Designing a nanobody against mug51

The target is serine/threonine-protein kinase mug51 from Schizosaccharomyces pombe: MPALLKINKKKNGQTKIDRLFSKRRKTSLAIEKNHSKASMCTGQSPLNIISYNVPPLIVLRNKTIRNSIEVLVEEMFRDIQMRQQTNVLVAQCPRMIVETQLIGLFQSNYTSVAEELEQSIRTGDIRRLYLNRSDKFCGESCLILRPEFDKLFTYYLCKFKDQEHIYTLIFKLHKLLIENPLPSYTSEELKFNWEERRLLISMGFLILAGTDSYGISLPNLGIFTHILRNSRNDLSNYLKKRPYREVIESSLYNRNVSVACKKKNEAFFGWKFRLCDAIGAGLVDSFMTTCGRAFRLTKKGLEMKF

The starting nanobody, numbered sequentially like the target, is: EVQLVESGGGLVQPGGSLTLSCAASGFTFSYYFLAWYRQAPGKKRELVAGITYGGDTVYMDSVKGRFTISRDNAKNSVYLQMNSLRAEDTAVYYCATDSGFSDSWYEGYFDLWGQGTLVTVSS

Co-folded model of the target and the binder:
């Protein structure tokens, strides 16, 4: 099967940010690995250790939220590709982030980020898409940049080019979303009749979020949610088996290698991106120890089912 | 060659049971939605049961509690266990999947179909 989406972004030469996203910090530490956690525990060092797998907040604060998302998407997908090169899902996954990753990355700073994010949604630079394919993601959303959003609509227009009714419906929807970008829509704002709205819901472009409130989605988000579900389930299951349901962050990096070898067809985000999501989704709490940053499964994380 | 092959149809008495199987060749099921559709004479094709790559299932109302869909990704197969069969279950049953990774039960996304297997429920 040909890939659903063609990602034409070329991988430029290594930049400083690309190196910062390298899983490999490990090389600097990994040697490292063996020094992994236990051997690196030297006391209560203030591990404001900037993870080179996710851009430091200083770098992101010099960018708009739109540009920060672009960098995060590029680095996350480069990292996942490097770890799981043969996994077909990586090649076909829509390029986006889940909003919980931003919440976990910015933490106490998220309130101001959220305000800027809402403005960017209203300009159409960023689109919020809802993840409601199962109760496990009900109410969660992801963020996609306008160019990738437009590419996905172009794919569906091409797919239905010989079915005039469907083509026209998708075309009208895309045009409306571009010309009047809102976080959600009422039936009056959508300007589709009831039968058209039902069809768009069944096709996966609309989600009914309330009595007269529609969220936007896309039919191919399932690839991304599959990767995200695997990421969350793996972390939760691992922590459930640990004493006190806790783990030192550095020890997780060794697990990433083991998981890749054992489940060749499963795609996982890199640990830094997985932990951002887990924090932002409320699945783990983070805290500092004398051995570095650690994570503990929350009650929500313990009770979550994937 | 990419294809789906159904099997297991046949004649059965009301109240009886059948298990339909669908095997894929030429591609791997594990990341796709898999569905059973059926079409009775003179009627529109309708979704009977579906299963996501995460194992979540959907059933049409008239078959809930009687039919069970399952998948075996290691065997590249999907199954429909049909119990307590009724005359109105008589139809050609089709296995279908969406090769475009759409996360939807909209029939228009299902682009790979088997040839169908006939199930007849009569006394």
């Amino acid at each position: 099967m040909p890939a659903l989406l063609k990602i034409n972004k070329k991988k430029n030469g290594q930049t400083k940010i690309d190196r910062l996203f390298s899983k490999r910090r490990k090389t600097s530490l990994a040697i490292e690995k063996n020094h992994s956690k236990a051997s690196m525990c030297t006391g209560q060092s203030p591990l404001n250790i900037i993870s080179y797998n996710v851009p430091p907040l200083i770098v992101l604060r010099n960018k708009t939220i739109r540009n920060s998302i672009e960098v995060l998407v590029e680095e996350m997908f480069r990292d996942i590709q490097m770890r799981q090169q043969t996994n077909v899902l990586v090649a076909q996954c829509p390029r986006m982030i889940v909003e919980t990753q931003l919440i976990g990355l910015f933490q106490s700073n998220y309130t101001s980020v959220a305000e800027e994010l809402e403005q960017s949604i209203r300009t159409g630079d960023i689109r919020r898409l809802y993840l409601n394919r199962s109760d496990k993601f009900c109410g969660e959303s992801c963020l996609i940049l306008r160019p990738e959003f437009d590419k996905l609509f172009t794919y569906y227009l091409c797919k239905f080019k010989d079915q005039e009714h469907i083509y026209t419906l998708i075309f009208k929807l895309h045009k409306l979303l571009i010309e009047n970008p809102l976080p959600s829509y009422t039936s009056e704002e959508l300007k589709f009749n009831w039968e058209e709205r039902r069809l768009l819901i069944s096709m996966g472009f609309l989600i009914l979020a309330g009595t007269d409130s529609y969220g936007i989605s896309l039919p191919n988000l399932g690839i991304f949610t599959h990767i995200l579900r695997n990421s969350r389930n793996d972390l939760s299951n691992y922590l459930k088996k640990r004493p006190y349901r806790e783990v030192i962050e550095s020890s997780l990096y060794n697990r990433n290698v083991s998981v890749a070898c054992k489940k060749k067809n499963e795609a996982f985000f890199g640990w830094k991106f997985r932990l951002c999501d887990a924090i932002g989704a409320g699945l783990v709490d983070s805290f500092m120890t004398t051995c570095g940053r650690a994570f503990r499964l929350t009650k929500k994380g313990l009770e979550m089912k994937f | 060659e990419v294809q789906l092959v159904e099997s297991g149809g046949g004649l059965v008495q009301p109240g009886g049971s059948l298990t339909l199987s669908c095997a894929a060749s030429g591609f791997t099921f594990s990341y796709y939605f898999l569905a059973w559709y059926r079409q009775a004479p003179g009627k529109k094709r309708e979704l009977v049961a579906g299963i996501t790559y995460g194992g979540d299932t959907v059933y049409m109302d008239s078959v809930k509690g009687r039919f069970t869909i399952s998948r075996d990704n290691a065997k590249n197969s999907v199954y429909l266990q049909m119990n307590s069969l009724r005359a109105e279950d008589t139809a050609v049953y089709y296995c279908a999947t969406d090769s475009g990774f759409s996360d939807s039960w909209y029939e228009g996304y299902f682009d790979l179909w088997g040839q169908g297997t006939l199930v007849t429920v009569s006394s």

Nothing here is measured in a lab: every structure and outcome is a computer prediction.

What happens when the starting binder takes Phe101Leu/Ser102Leu/Tyr106Trp/Tyr109Glu, all in its CDR3 loop?

Result: The candidate ranks far worse and is dropped. Originally, binder Tyr109 lies against target Tyr156, Lys159, Phe160, Met203 and Pro219, while binder Tyr106 meets target Phe160, Leu199 and Met203. Glutamate plausibly suits this largely hydrophobic patch poorly, but the candidate cannot be placed reliably, and no single replacement can be blamed.

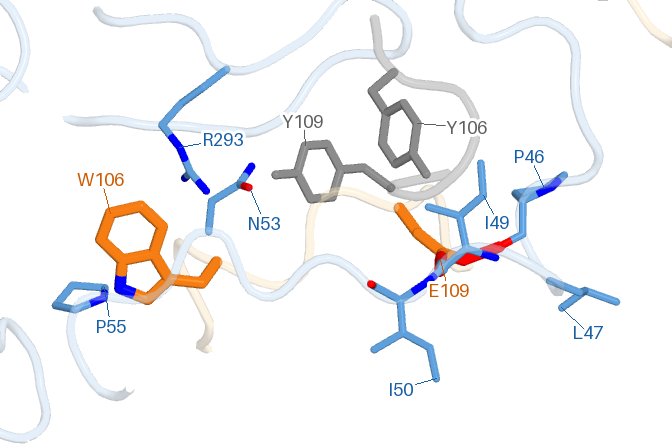
Tyr106Trp/Tyr109Glu with the old binder overlaid on the new pose, old side chains gray, new ones orange, and target residues including Leu47, Ile50 and Arg293 blue. The close-ups each come from a single predicted structure, whose polar contacts are dashed; the text goes by what most predictions agree on, which may be fewer bonds.

How does the starting binder fare with Tyr31Gln/Ser99Phe/Gly100Tyr/Tyr106Arg/Tyr109Leu?

Result: It becomes a far poorer predicted binder, so the start remains the current lead. Both contacting CDR3 tyrosines are gone, as is Tyr31 in CDR1, which rested on target Val88, Leu89, His226 and Asn265. Losing these rings is a likely cause, though no dependable pose emerges to check.

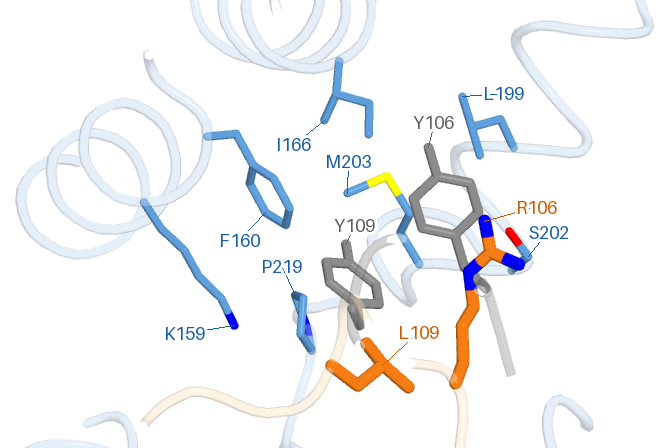
Tyr109Leu/Tyr106Arg with target Lys159, Phe160, Leu199 and Met203.

What is the effect of Ser30Arg/Phe33Met in CDR1 together with Ser99Leu/Asp103Ser/Ser104Thr in CDR3?

Result: This candidate ranks better and becomes the current lead. The binder shifts, and its residue 103 trades contact with target Gly222 for a backbone-to-backbone hydrogen bond with Pro219. Binder Thr104 keeps serine's hydrogen bond to the target Ser202 backbone, and binder Asp111 gains a salt bridge to target Lys159. The new bonds may help, but the credit belongs to the whole set.

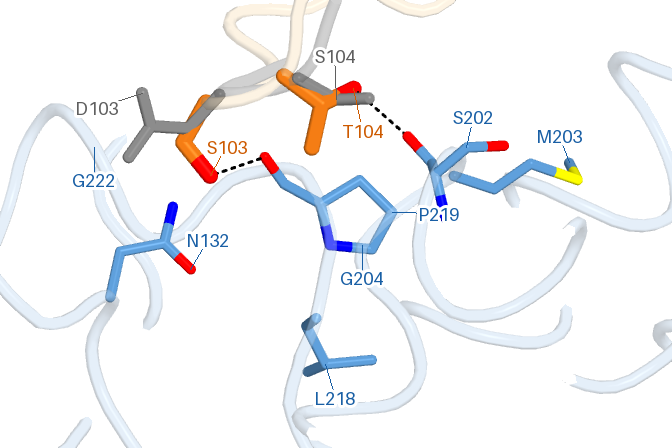
Asp103Ser/Ser104Thr with target Ser202, Pro219 and Gly222.

Where does Tyr106Ile/Gly108Val/Asp111Glu rank against the current lead?

Result: It ranks far worse and is discarded. These CDR3 replacements remove the Tyr106 ring, enlarge a glycine that grazes target Lys159 and Phe160, and lengthen the acid paired with Lys159. Any of them could spoil the fit, and the new pose is too uncertain to tell which.

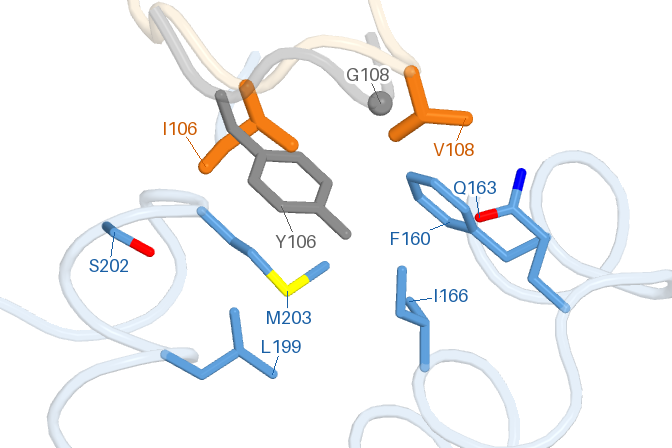
Tyr106Ile/Gly108Val with target Phe160, Leu199 and Met203.

What does Ser102Thr, in CDR3, do alone?

Result: The ranking is about the same, and serine stays. Although the pose moves, either side chain rests against target Pro219, so the extra methyl group seems to be tolerated without adding anything.

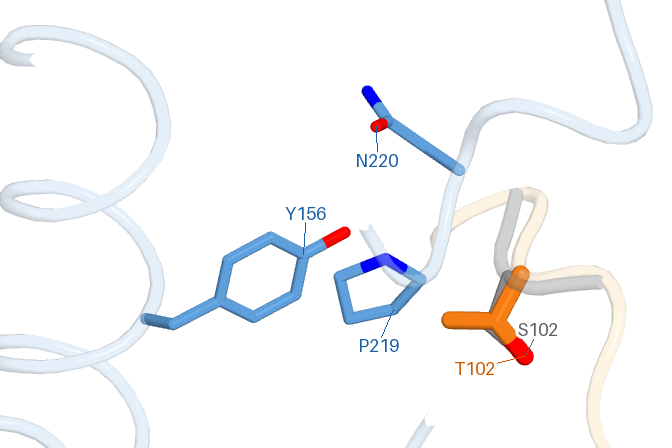
Ser102Thr with target Tyr156, Pro219 and Asn220.

How does the complex respond to Leu34Met/Ala35Ser, at the end of CDR1?

Result: The pair is predicted to destabilize the complex and is not kept. Neither position holds a target contact before or after, so contacts do not explain this. The pose shifts, perhaps through altered packing within the nanobody.

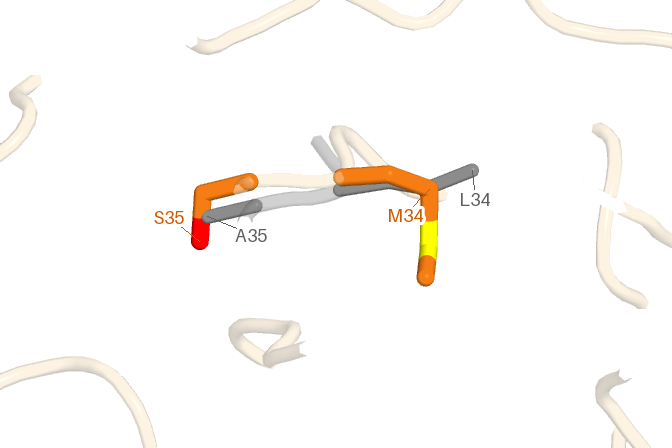
Leu34Met/Ala35Ser, with no target residue near enough to draw.

What follows from Thr28Glu/Thr52His/Thr104His, one replacement in each CDR?

Result: The candidate is a better predicted binder and takes over as the current lead. In a shifted pose, binder His104 exchanges threonine's bond to target Ser202 for a hydrogen bond to Asn132, and lies against Met203, Gly204 and Pro219. Binder His52 only brushes target Ser134, and binder Glu28 has no lasting contact. Histidine's polar ring can both bond and pack, but its contribution is not isolated here.

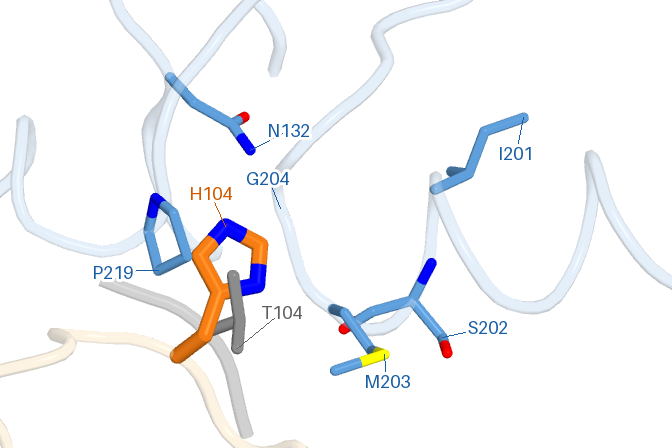
Thr104His with target Asn132, Ser202, Met203 and Gly204.

What if the current lead then takes His104Asn?

Result: It ranks about level, and histidine is retained. Asparagine hydrogen-bonds to the target Ser202 backbone instead of Asn132 and still touches Met203. One polar arrangement can apparently stand in for another.

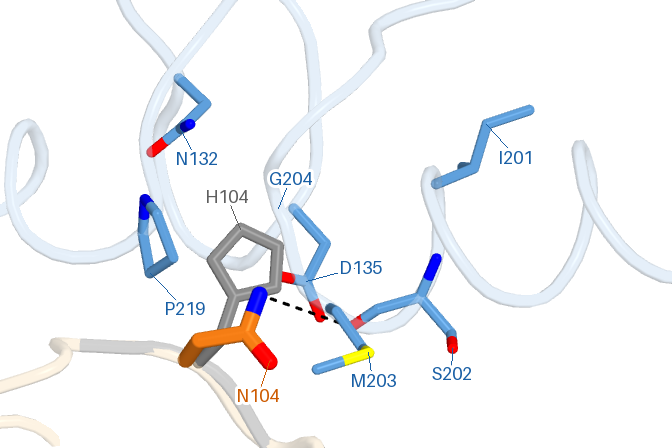
His104Asn with target Asn132, Ser202 and Met203.

How does a candidate carrying Tyr31Met/Tyr106Ser/Tyr109Trp compare?

Result: It ranks far worse, so the tyrosines stay. Binder Met31 and Trp109 preserve the old contacts and add target Asn265 and Phe205, respectively. Binder Ser106, however, loses target Phe160 and Leu199, keeping only Met203. That makes the small serine the chief suspect, although other contacts also change, including a lost salt bridge between binder Asp56 and target Arg133.

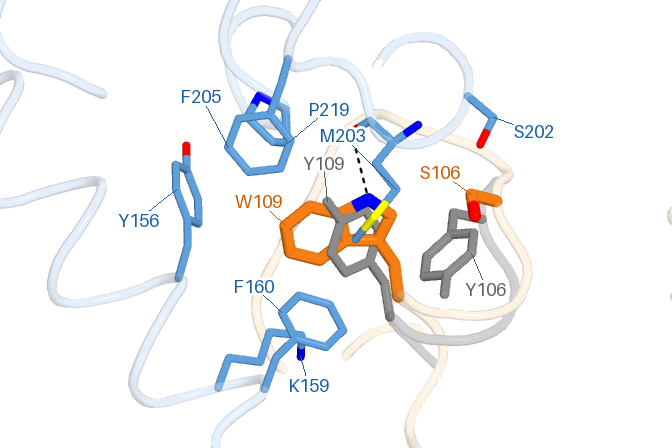
Tyr109Trp/Tyr106Ser with target Tyr156, Phe160, Met203 and Phe205.

What comes of Leu34Met/Leu99Arg/Ser103Asp?

Result: The set is predicted to stabilize the complex and is carried forward in the current lead. The contacts offer no explanation. Binder positions 34 and 99 have no steady target partner, and 103 meets target Gly222 either way. Binder Tyr53 even loses its hold on target Ile223, and binder Asp111 its bridge to target Lys159. Leu34Met has now appeared in both a poorer and a better candidate, so neither outcome can be assigned to it alone.

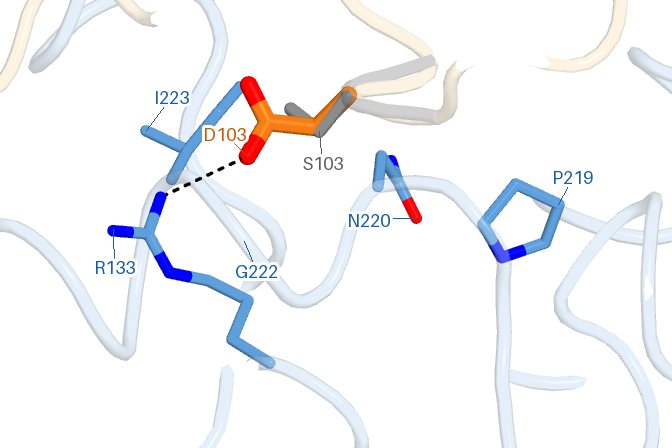
Ser103Asp with target Pro219, Gly222 and Ile223.

What does His104Thr do in this background?

Result: The ranking is essentially unchanged, and the current lead stands. Threonine touches target Pro219 in place of Asn132, Met203 and Gly204, while binder Tyr106 slips off target Phe160. Histidine's contacts therefore look dispensable here, which cautions against crediting it alone for the earlier gain.

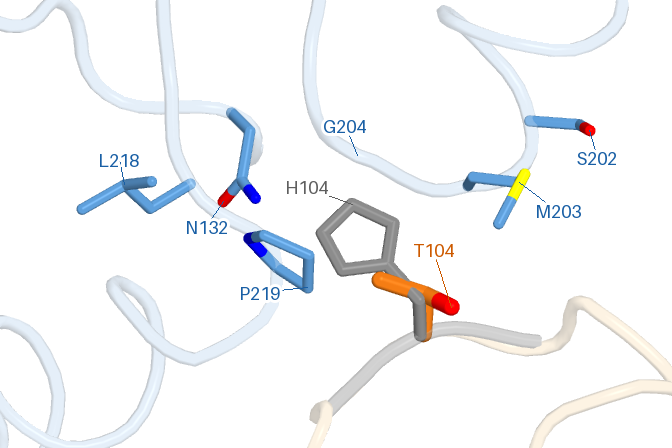
His104Thr with target Asn132, Met203 and Pro219.

And what of the combination Met33Tyr/Arg99Leu/His104Thr?

Result: This is a poorer predicted binder and is set aside. Binder Thr104 behaves as before, which points to the replacements at 33 and 99, or to the combination, although neither position steadily touches the target. Binder Ser102 loses its backbone hydrogen bond with target Asn220. New bonds from binder Asp103 to target Arg133 and from binder Asp111 to target Lys159 apparently do not compensate.

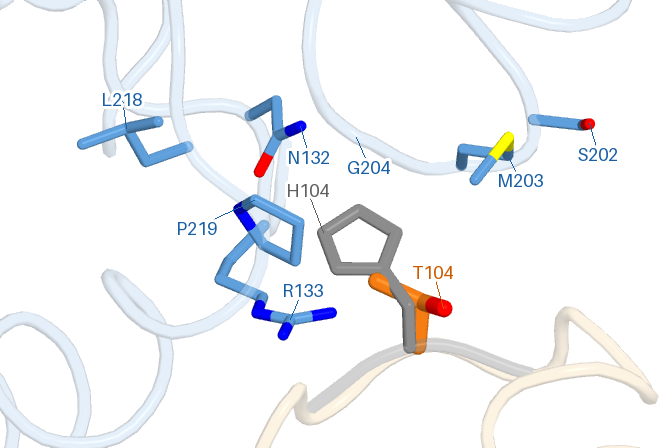
His104Thr with target Asn132, Arg133 and Pro219.

What happens when Asp56Lys reverses a charge in CDR2?

Result: The replacement is predicted to destabilize the complex, so aspartate remains. Binder Asp56 forms a salt bridge with target Arg229. Lysine finds a hydrogen bond to the target Ser134 backbone, but brings its positive charge near target Lys136 and Arg229. Exchanging attraction for repulsion is the likely cost, and the bond from binder Ser102 to target Asn220 disappears again.

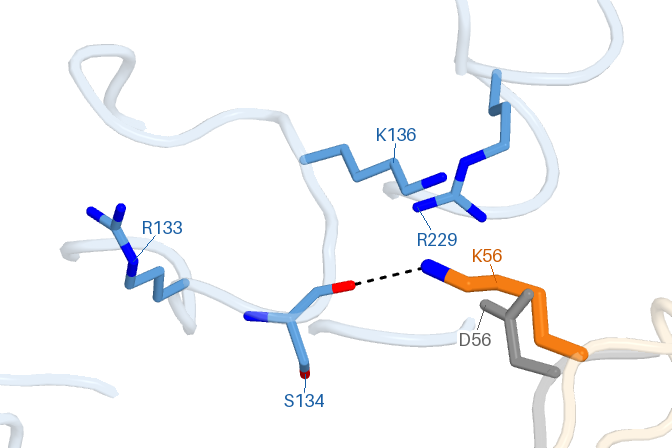
Asp56Lys with target Ser134, Lys136 and Arg229.

How does the current lead fare with Arg30Asn/Tyr106His?

Result: The candidate ranks far worse and is not adopted. Binder Arg30 only skimmed target Asn265, so position 106 is the likelier cause. The smaller, more polar histidine keeps target Met203 but loses Phe160 and Leu199. The binder also shifts, and its Asp56 parts from target Arg229.

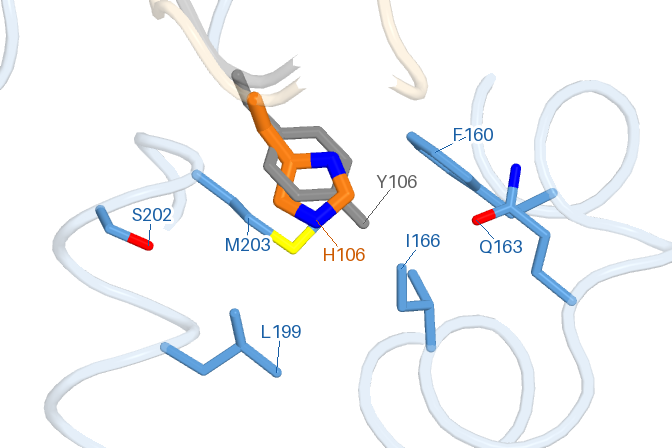
Tyr106His with target Phe160, Leu199 and Met203.

The best design overall carries Thr28Glu/Ser30Arg/Phe33Met/Leu34Met/Thr52His/Ser99Arg/Ser104His, ranks far better than the start and has a confidently predicted interface: EVQLVESGGGLVQPGGSLTLSCAASGFEFRYYMMAWYRQAPGKKRELVAGIHYGGDTVYMDSVKGRFTISRDNAKNSVYLQMNSLRAEDTAVYYCATDRGFSDHWYEGYFDLWGQGTLVTVSS

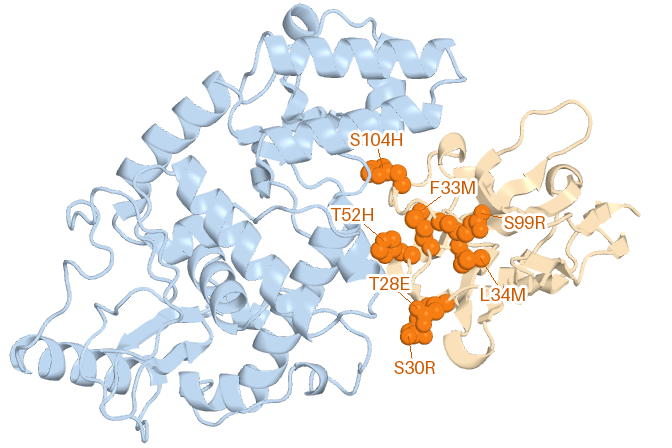
The final complex, with the target pale blue, the binder pale orange and side chains that differ from the start as orange spheres.

Against mug51, the predictions favor an aromatic core: binder Tyr106 and Tyr109 cover the hydrophobic patch around target Phe160 and Met203, while binder Tyr31, Tyr53 and Phe101 gather around target Leu89. Beside it, they favor an acid at binder position 56, facing target Arg229. Small polar residues suit binder position 102, whose serine bonds to target Tyr156 and Asn220, and histidine, asparagine and threonine serve about equally at binder position 104.

The predictions argue against a positive charge at binder position 56 and, most strongly, against disturbing the aromatic core. Every candidate lacking Tyr106 ranks far worse, though each carries other replacements too, and every gain comes with those aromatic residues left in place.